Tuning a nanobody against an Olsenella plasmid stabilization protein

The target is a plasmid stabilization system protein from an unclassified Olsenella. The site is mostly helical, with nonpolar side chains set among several acidic ones and a short stretch of strand alongside.

Target sequence: MTYRVLTTPAYEERFSTVLDYRLKYYGRRSAERLVSAQEKAQSLLGGTPFMGTSLVKADTAPEPGALRWVKVERYIAVYRAIEKDEAVVLLDLFHASENWRSRVAGYLRKE

Starting nanobody: QVQLVESGGSLVQPGGSLRLSCAASGRTSGVGIMGWFRQAPGKEREFVAAILLSVGYPNYADSAKGRFTLSRDNTKNTVYLQMNSLKPDDTAVYYCAARRSLFLSRRAEDYDYWGQGTQVTVSS

This is the structural model for those sequences.
Amino acid sequence: MTYRVLTTPAYEERFSTVLDYRLKYYGRRSAERLVSAQEKAQSLLGGTPFMGTSLVKADTAPEPGALRWVKVERYIAVYRAIEKDEAVVLLDLFHASENWRSRVAGYLRKE
Amino acid sequence: QVQLVESGGSLVQPGGSLRLSCAASGRTSGVGIMGWFRQAPGKEREFVAAILLSVGYPNYADSAKGRFTLSRDNTKNTVYLQMNSLKPDDTAVYYCAARRSLFLSRRAEDYDYWGQGTQVTVSS
Repeated sequence: MTYRVLTTPAYEERFSTVLDYRLKYYGRRSAERLVSAQEKAQSLLGGTPFMGTSLVKADTAPEPGALRWVKVERYIAVYRAIEKDEAVVLLDLFHASENWRSRVAGYLRKE
Repeated sequence: QVQLVESGGSLVQPGGSLRLSCAASGRTSGVGIMGWFRQAPGKEREFVAAILLSVGYPNYADSAKGRFTLSRDNTKNTVYLQMNSLKPDDTAVYYCAARRSLFLSRRAEDYDYWGQGTQVTVSS
């Protein structure tokens, strides 16, 4: 069973920004590594959509639709797996060193 | 919208080579991926290759690896499919496709714009 992997405008914009930065300052091979890492992450999430670390409360079994994250190189890809649509939705992308958990809190409140 | 115009389809002998071109025009801002699918008579449309235009990063179907090379013009919305060592099984209508995403896909359903196709025939 393979889920479709979808992206939001926010994810696309953040990925584009990182890709352009690496291409400009670190060259084509650096940009290619990021693209390859993204492809591998999408393939893995399509096959195992619930593998990412859940952002639920401690002591609570994660709901299927809970926010989750996986690493893509040095970045955190935040997503949800939507069981009834058989889809993974990539919501946003953050550098692992930034305060991304605070940024993600807005998604938890929106519902 | 975006118009895709293929060219270069022809009749060639087995073992021959052919170069297909696809030029995108119209509202091409935001088109991040261009690629090729093909459809032989009685078969479903199948993925051949696609490329991330900004980086020039290509992805190939197994049937194309080692024989086909996909490239793009650095300043234009044009891609080229160089096809070498052609076999009768490569006979098909080749369709150019484009996607308003930065992310490669092998699924025809994920592509937003399509050309009218160019016929490639590999026969003695």

All structures and changes in binding described here come from calculation, not experiment. Residues are numbered sequentially along each chain, not by an antibody scheme. Every mutation is in the nanobody, and each variant is built on and compared with the current lead, the best design so far.

What happens on changing tyrosine 57 to phenylalanine? This CDR2 residue lies against the target's Glu32, Val35 and Ser36 and hydrogen bonds to Glu39. Predicted binding is weaker, so the starting design stays. The ring still meets Glu32 and Val35 but loses Ser36 and the bond to Glu39, which suggests that the hydroxyl matters.

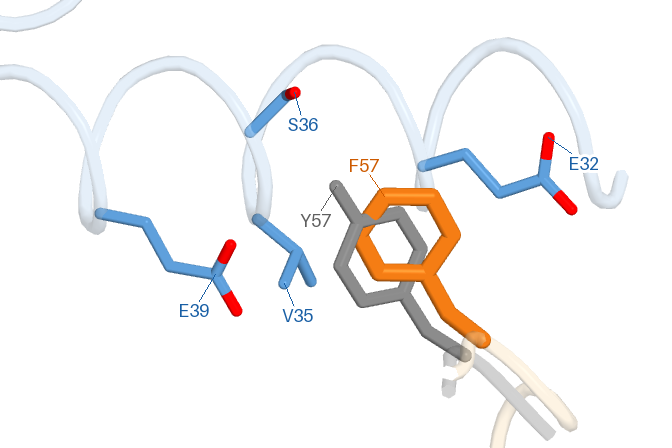
Tyrosine 57 to phenylalanine, with the old side chain gray, the new one orange and target residues Glu32, Val35, Ser36 and Glu39 blue. In every panel, a dashed line is a polar contact in that particular model; only those that persist from model to model count as bonds in the text.

How does phenylalanine 103 to isoleucine fare? The CDR3 ring touches the target's Thr7, Tyr11, Glu12, Phe15 and Gln38. The calculation favors this variant, which becomes the current lead. Isoleucine keeps Phe15 and Gln38, while nanobody Leu102 gains contact with Phe15 and Leu104 gains a backbone hydrogen bond to target Gln42. The smaller side chain may let the neighboring loop settle closer.

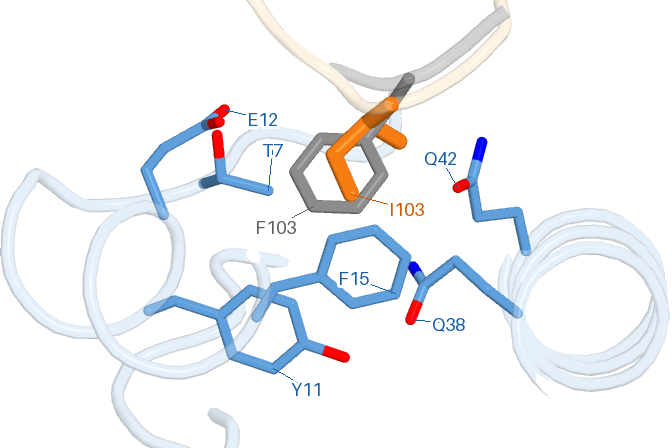
Phenylalanine 103 to isoleucine, among target Thr7, Tyr11, Glu12, Phe15, Gln38 and Gln42.

With Ile103 in place, what does tyrosine 57 to phenylalanine do? Here the tyrosine contacts target Glu32, Val35 and Glu39, hydrogen bonding to the last. Predicted affinity is much lower, and tyrosine is kept. Only the Glu32 and Val35 contacts survive, again pointing to the value of a hydrogen bond donor facing Glu39.

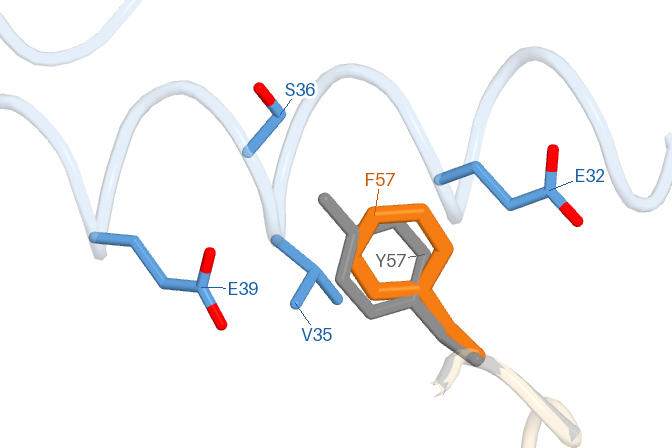
Tyrosine 57 to phenylalanine, beside target Glu32, Val35, Ser36 and Glu39.

What about glycine 56 to proline? This CDR2 glycine makes a backbone hydrogen bond to target Arg28. The mutation is predicted to be harmful and is dropped. Proline only grazes Arg28 and Glu32, and nanobody positions 55 and 56 both lose their bonds to Arg28. Its ring probably distorts or crowds the turn, a cost not repaid by a new hydrogen bond from Tyr57 to target Ser36 and a salt bridge from Asp110 to target Arg4.

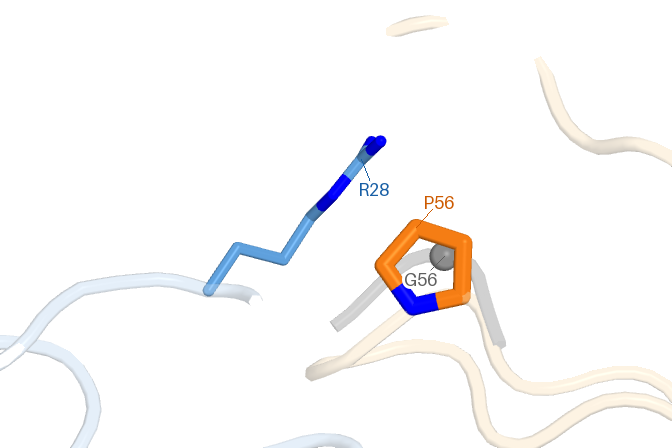
Glycine 56 to proline, next to target Arg28.

Does leucine 102 to valine make a difference? The CDR3 leucine rests on target Phe15 and Ser16. Valine is expected to enhance affinity and is carried forward. It touches the same two residues, so the contacts do not explain the gain.

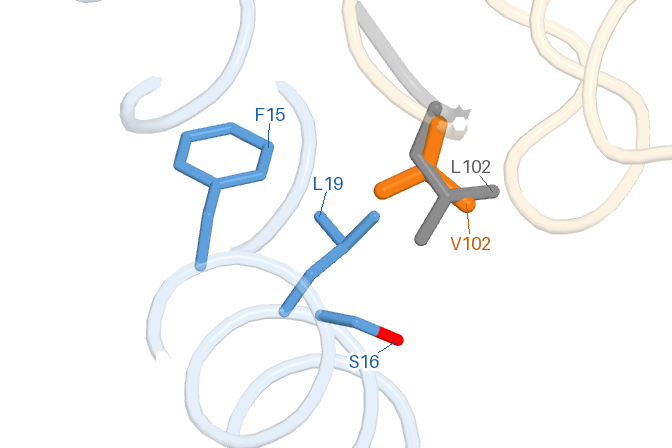
Leucine 102 to valine, near target Phe15, Ser16 and Leu19.

What comes of combining serine 29 to aspartate, valine 55 to leucine, proline 58 to threonine and leucine 104 to isoleucine? Ser29 and Pro58 have no lasting target contact. Val55 sits against target Leu19 and Ala31 and Leu104 against Glu39, with backbone hydrogen bonds to Arg28 and Gln42 respectively. The set is strongly disfavored by the calculation and is discarded. No reliable bound arrangement emerges. Crowding at 55 or a looser CDR2 could be responsible, but the four effects cannot be separated.

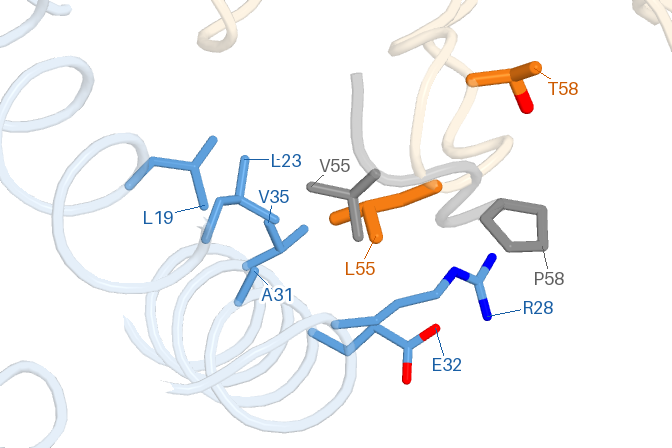
Valine 55 to leucine and proline 58 to threonine, with target Leu19, Leu23, Arg28, Ala31, Glu32 and Val35.

And valine 55 to histidine, alone? The valine touches target Leu19 and Ala31 while its backbone bonds to Arg28. Predicted binding is far weaker, so valine stays. Histidine trades those contacts for a hydrogen bond to target Asp20, and the nanobody shifts. Its Tyr57 moves onto target Arg28 and Ala31, losing Ser36 and the Glu39 bond, and its Leu104 replaces Leu52 against target Val35. The larger, polar ring seems a poor fit for this small nonpolar patch.

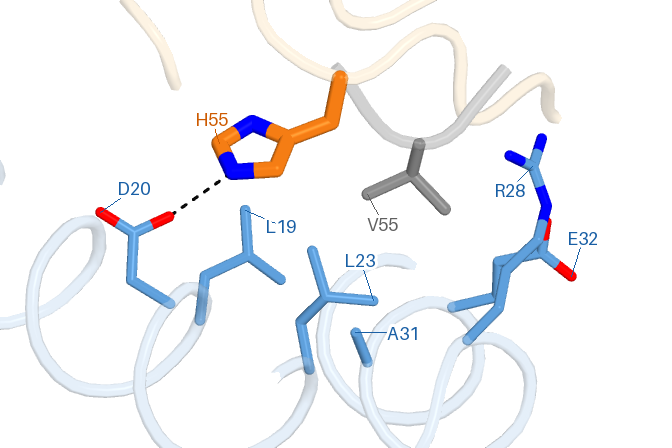
Valine 55 to histidine, near target Leu19, Asp20, Arg28 and Ala31.

What if valine 55 to threonine, tyrosine 57 to serine, serine 101 to aspartate and isoleucine 103 to valine come together? On the target, Val55 meets Leu19, Ala31 and Arg28; Tyr57 meets Glu32, Val35, Ser36 and Glu39; Ser101 hydrogen bonds to Glu12; and Ile103 touches Thr7, Phe15 and Gln38. The combination is expected to reduce affinity sharply and is not kept. The nanobody cannot be placed with confidence. Lost nonpolar surface and an acid facing Glu12 are plausible causes, though neither is isolated.

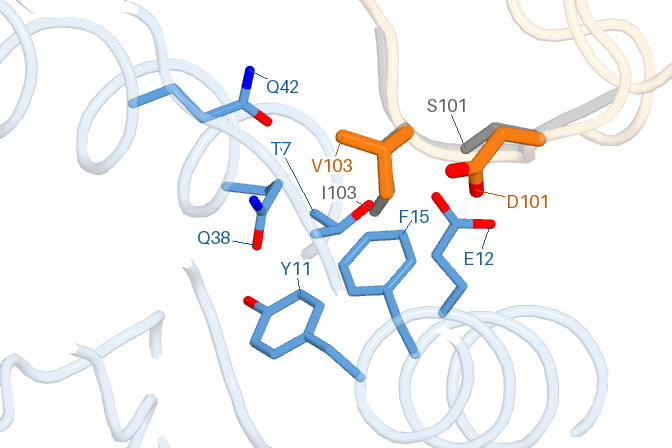
Isoleucine 103 to valine and serine 101 to aspartate, laid onto the earlier design's pose near target Thr7, Glu12, Phe15 and Gln38.

How do glycine 32 to arginine, arginine 100 to leucine, valine 102 to proline and alanine 108 to glutamate work as a group? Of the old residues, only Val102 steadily touches the target, at Phe15 and Ser16. Predicted affinity is higher, and all four enter the current lead. Arg32, in CDR1, forms a salt bridge with target Asp20 and a hydrogen bond to Ser16. Pro102 keeps valine's contacts, Ser101 now also rests against target Glu12, and Leu100 and Glu108 make no steady contact. The new charge pair or a stiffer CDR3 may help, but the credit belongs to the group.

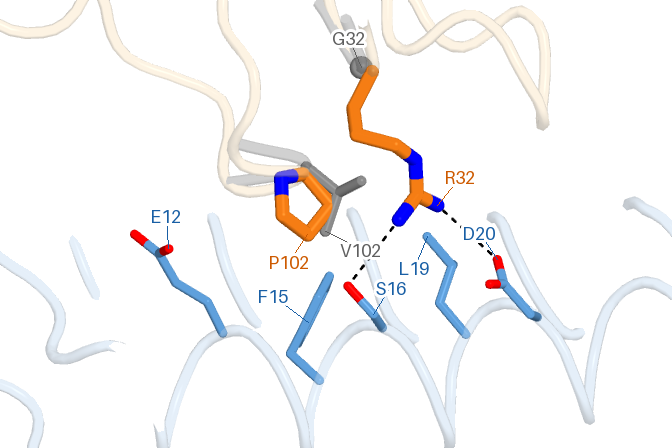
Valine 102 to proline and glycine 32 to arginine, with target Glu12, Phe15, Ser16, Leu19 and Asp20.

What is the effect of glycine 56 to alanine? The glycine's backbone bonds to target Arg28. The mutation is predicted to be harmless but no help, so glycine remains. The bond persists, suggesting that the turn accepts a methyl group more easily than proline's ring.

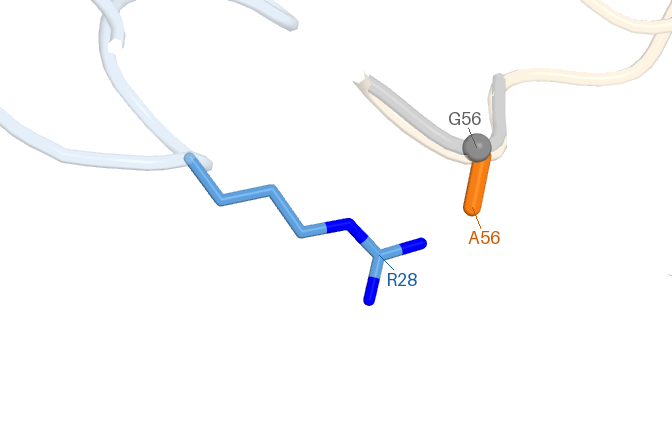
Glycine 56 to alanine, next to target Arg28.

What follows from serine 101 to glycine? This CDR3 serine touches and hydrogen bonds to target Glu12. Predicted binding is about the same, and the current lead stands. Glycine hardly reaches Glu12, nanobody Pro102 exchanges target Ser16 for Glu12, and Ile103 loses target Thr7. The serine's bond may be worth little, perhaps because water can replace it.

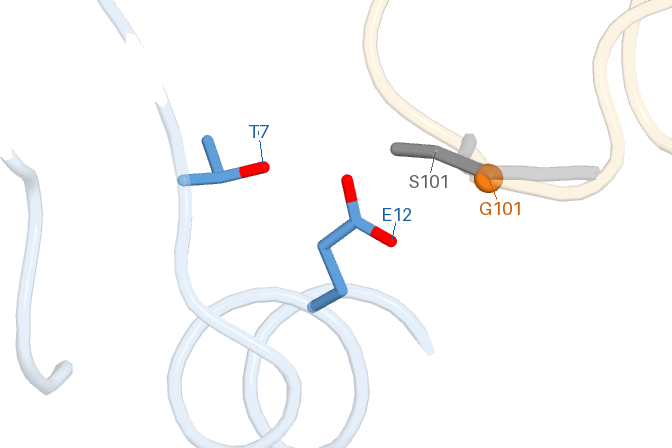
Serine 101 to glycine, near target Thr7 and Glu12.

How does valine 55 to tyrosine compare? Valine occupies the patch at target Leu19 and Ala31, with its backbone bonded to Arg28. The calculation heavily disfavors tyrosine, and it is set aside. It keeps Ala31 and the Arg28 bond but leaves Leu19 for Leu23 and Glu32. Nanobody Tyr57, Ser101 and Pro102 lose packing against target Glu39, Glu12 and Ser16 respectively, so the bulky ring probably disturbs the fit across the interface.

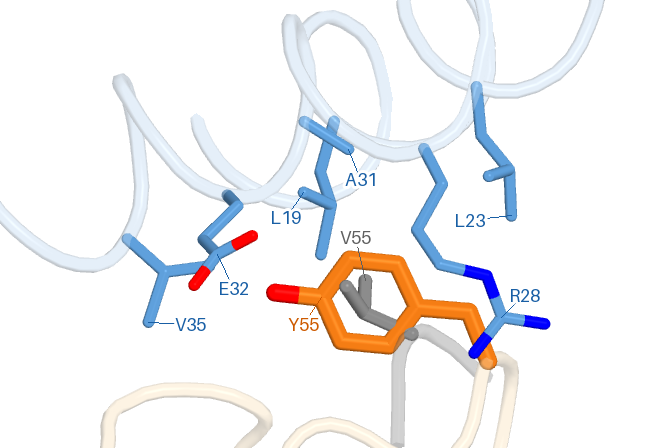
Valine 55 to tyrosine, among target Leu19, Leu23, Arg28, Ala31 and Glu32.

What does isoleucine 103 to glutamine bring? Isoleucine nestles among target Thr7, Tyr11, Phe15 and Gln38. The mutation is predicted to be very harmful, and isoleucine stays. There is no dependable model of the complex, but burying a polar amide beside two aromatic rings is a likely cost.

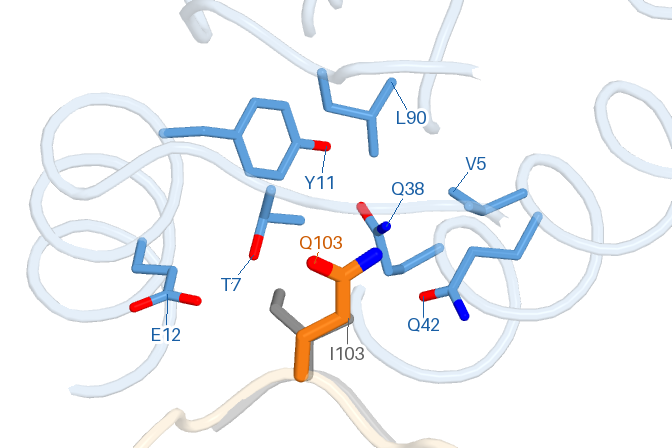
Isoleucine 103 to glutamine, laid onto the earlier design's pose near target Thr7, Tyr11, Glu12 and Gln38.

What about leucine 104 to tryptophan? The CDR3 leucine leans on target Glu39 and makes a backbone hydrogen bond to Gln42. Predicted affinity is lower, so the variant is dropped. Tryptophan keeps both contacts and adds target Val35, but nanobody Tyr57 loses target Ser36. The large ring may intrude on the surface that Tyr57 uses.

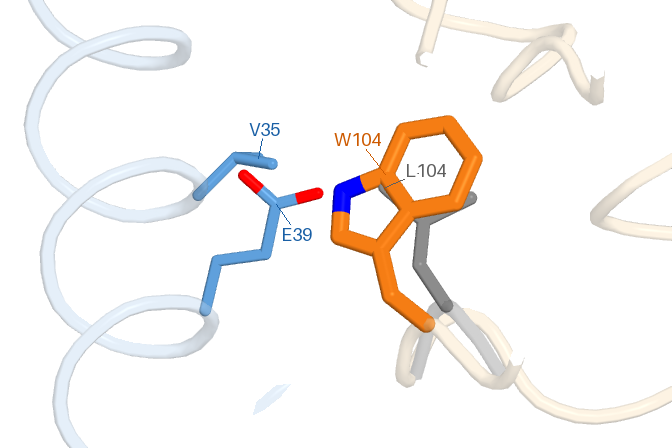
Leucine 104 to tryptophan, beside target Val35 and Glu39.

And leucine 104 to isoleucine? The starting contacts are again target Glu39 and Gln42. Affinity is expected to be essentially unchanged, and leucine is retained. Isoleucine keeps the backbone bond to Gln42 but loses Glu39, while nanobody Val55 loses target Leu19. The backbone bond may matter more here than side chain packing.

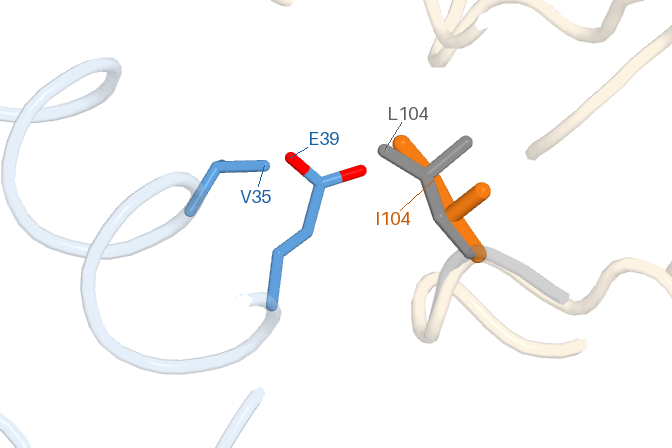
Leucine 104 to isoleucine, beside target Val35 and Glu39.

What happens with arginine 32 to aspartate? The nanobody's arginine pairs with target Asp20 and hydrogen bonds to Ser16. Predicted binding is much weaker, so arginine stays. No trustworthy placement is found. Earlier designs were modelled in place with glycine here, so repulsion from Asp20 probably adds to the loss of the salt bridge.

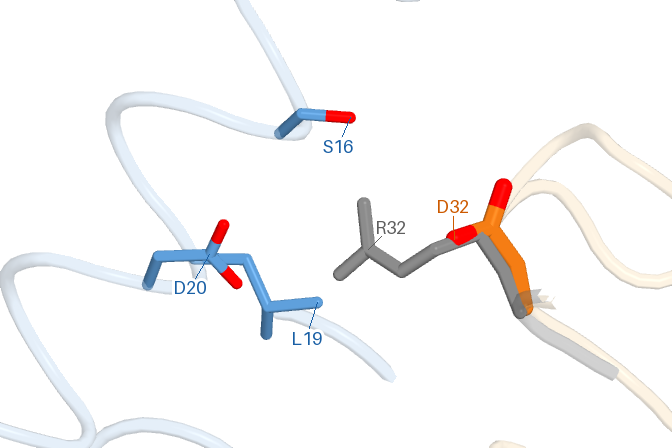
Arginine 32 to aspartate, laid onto the earlier design's pose near target Ser16, Leu19 and Asp20.

The best design overall carries glycine 32 to arginine, arginine 100 to leucine, leucine 102 to proline, phenylalanine 103 to isoleucine and alanine 108 to glutamate. Its predicted binding is far stronger than that of the starting nanobody, and its interface is modelled with confidence.

Final nanobody: QVQLVESGGSLVQPGGSLRLSCAASGRTSGVRIMGWFRQAPGKEREFVAAILLSVGYPNYADSAKGRFTLSRDNTKNTVYLQMNSLKPDDTAVYYCAARLSPILSRREEDYDYWGQGTQVTVSS

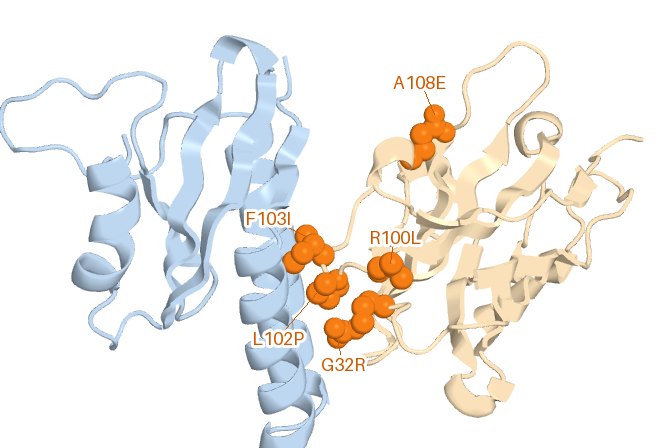
The whole final complex, with the target pale blue, the nanobody pale orange and side chains that differ from the start as orange spheres.

Against this target, the predictions favor compact nonpolar side chains at the core of the interface: valine at nanobody position 55 against target Leu19 and Ala31, isoleucine at 103 beside Tyr11 and Phe15, and valine or proline at 102 over Phe15 and Ser16. They also favor partners for the target's acids, with tyrosine at 57 bonding to Glu39 and arginine at 32 facing Asp20, although that arginine and the proline arrived as part of a group. Backbone hydrogen bonds from positions 55 and 56 to target Arg28, and from 104 to Gln42, appear worth preserving. Alanine at 56, glycine at 101 and isoleucine at 104 are each tolerated. The calculations argue against large rings at 55, tryptophan at 104, proline at 56, removing the hydroxyl at 57, a polar amide at 103 and a negative charge at 32.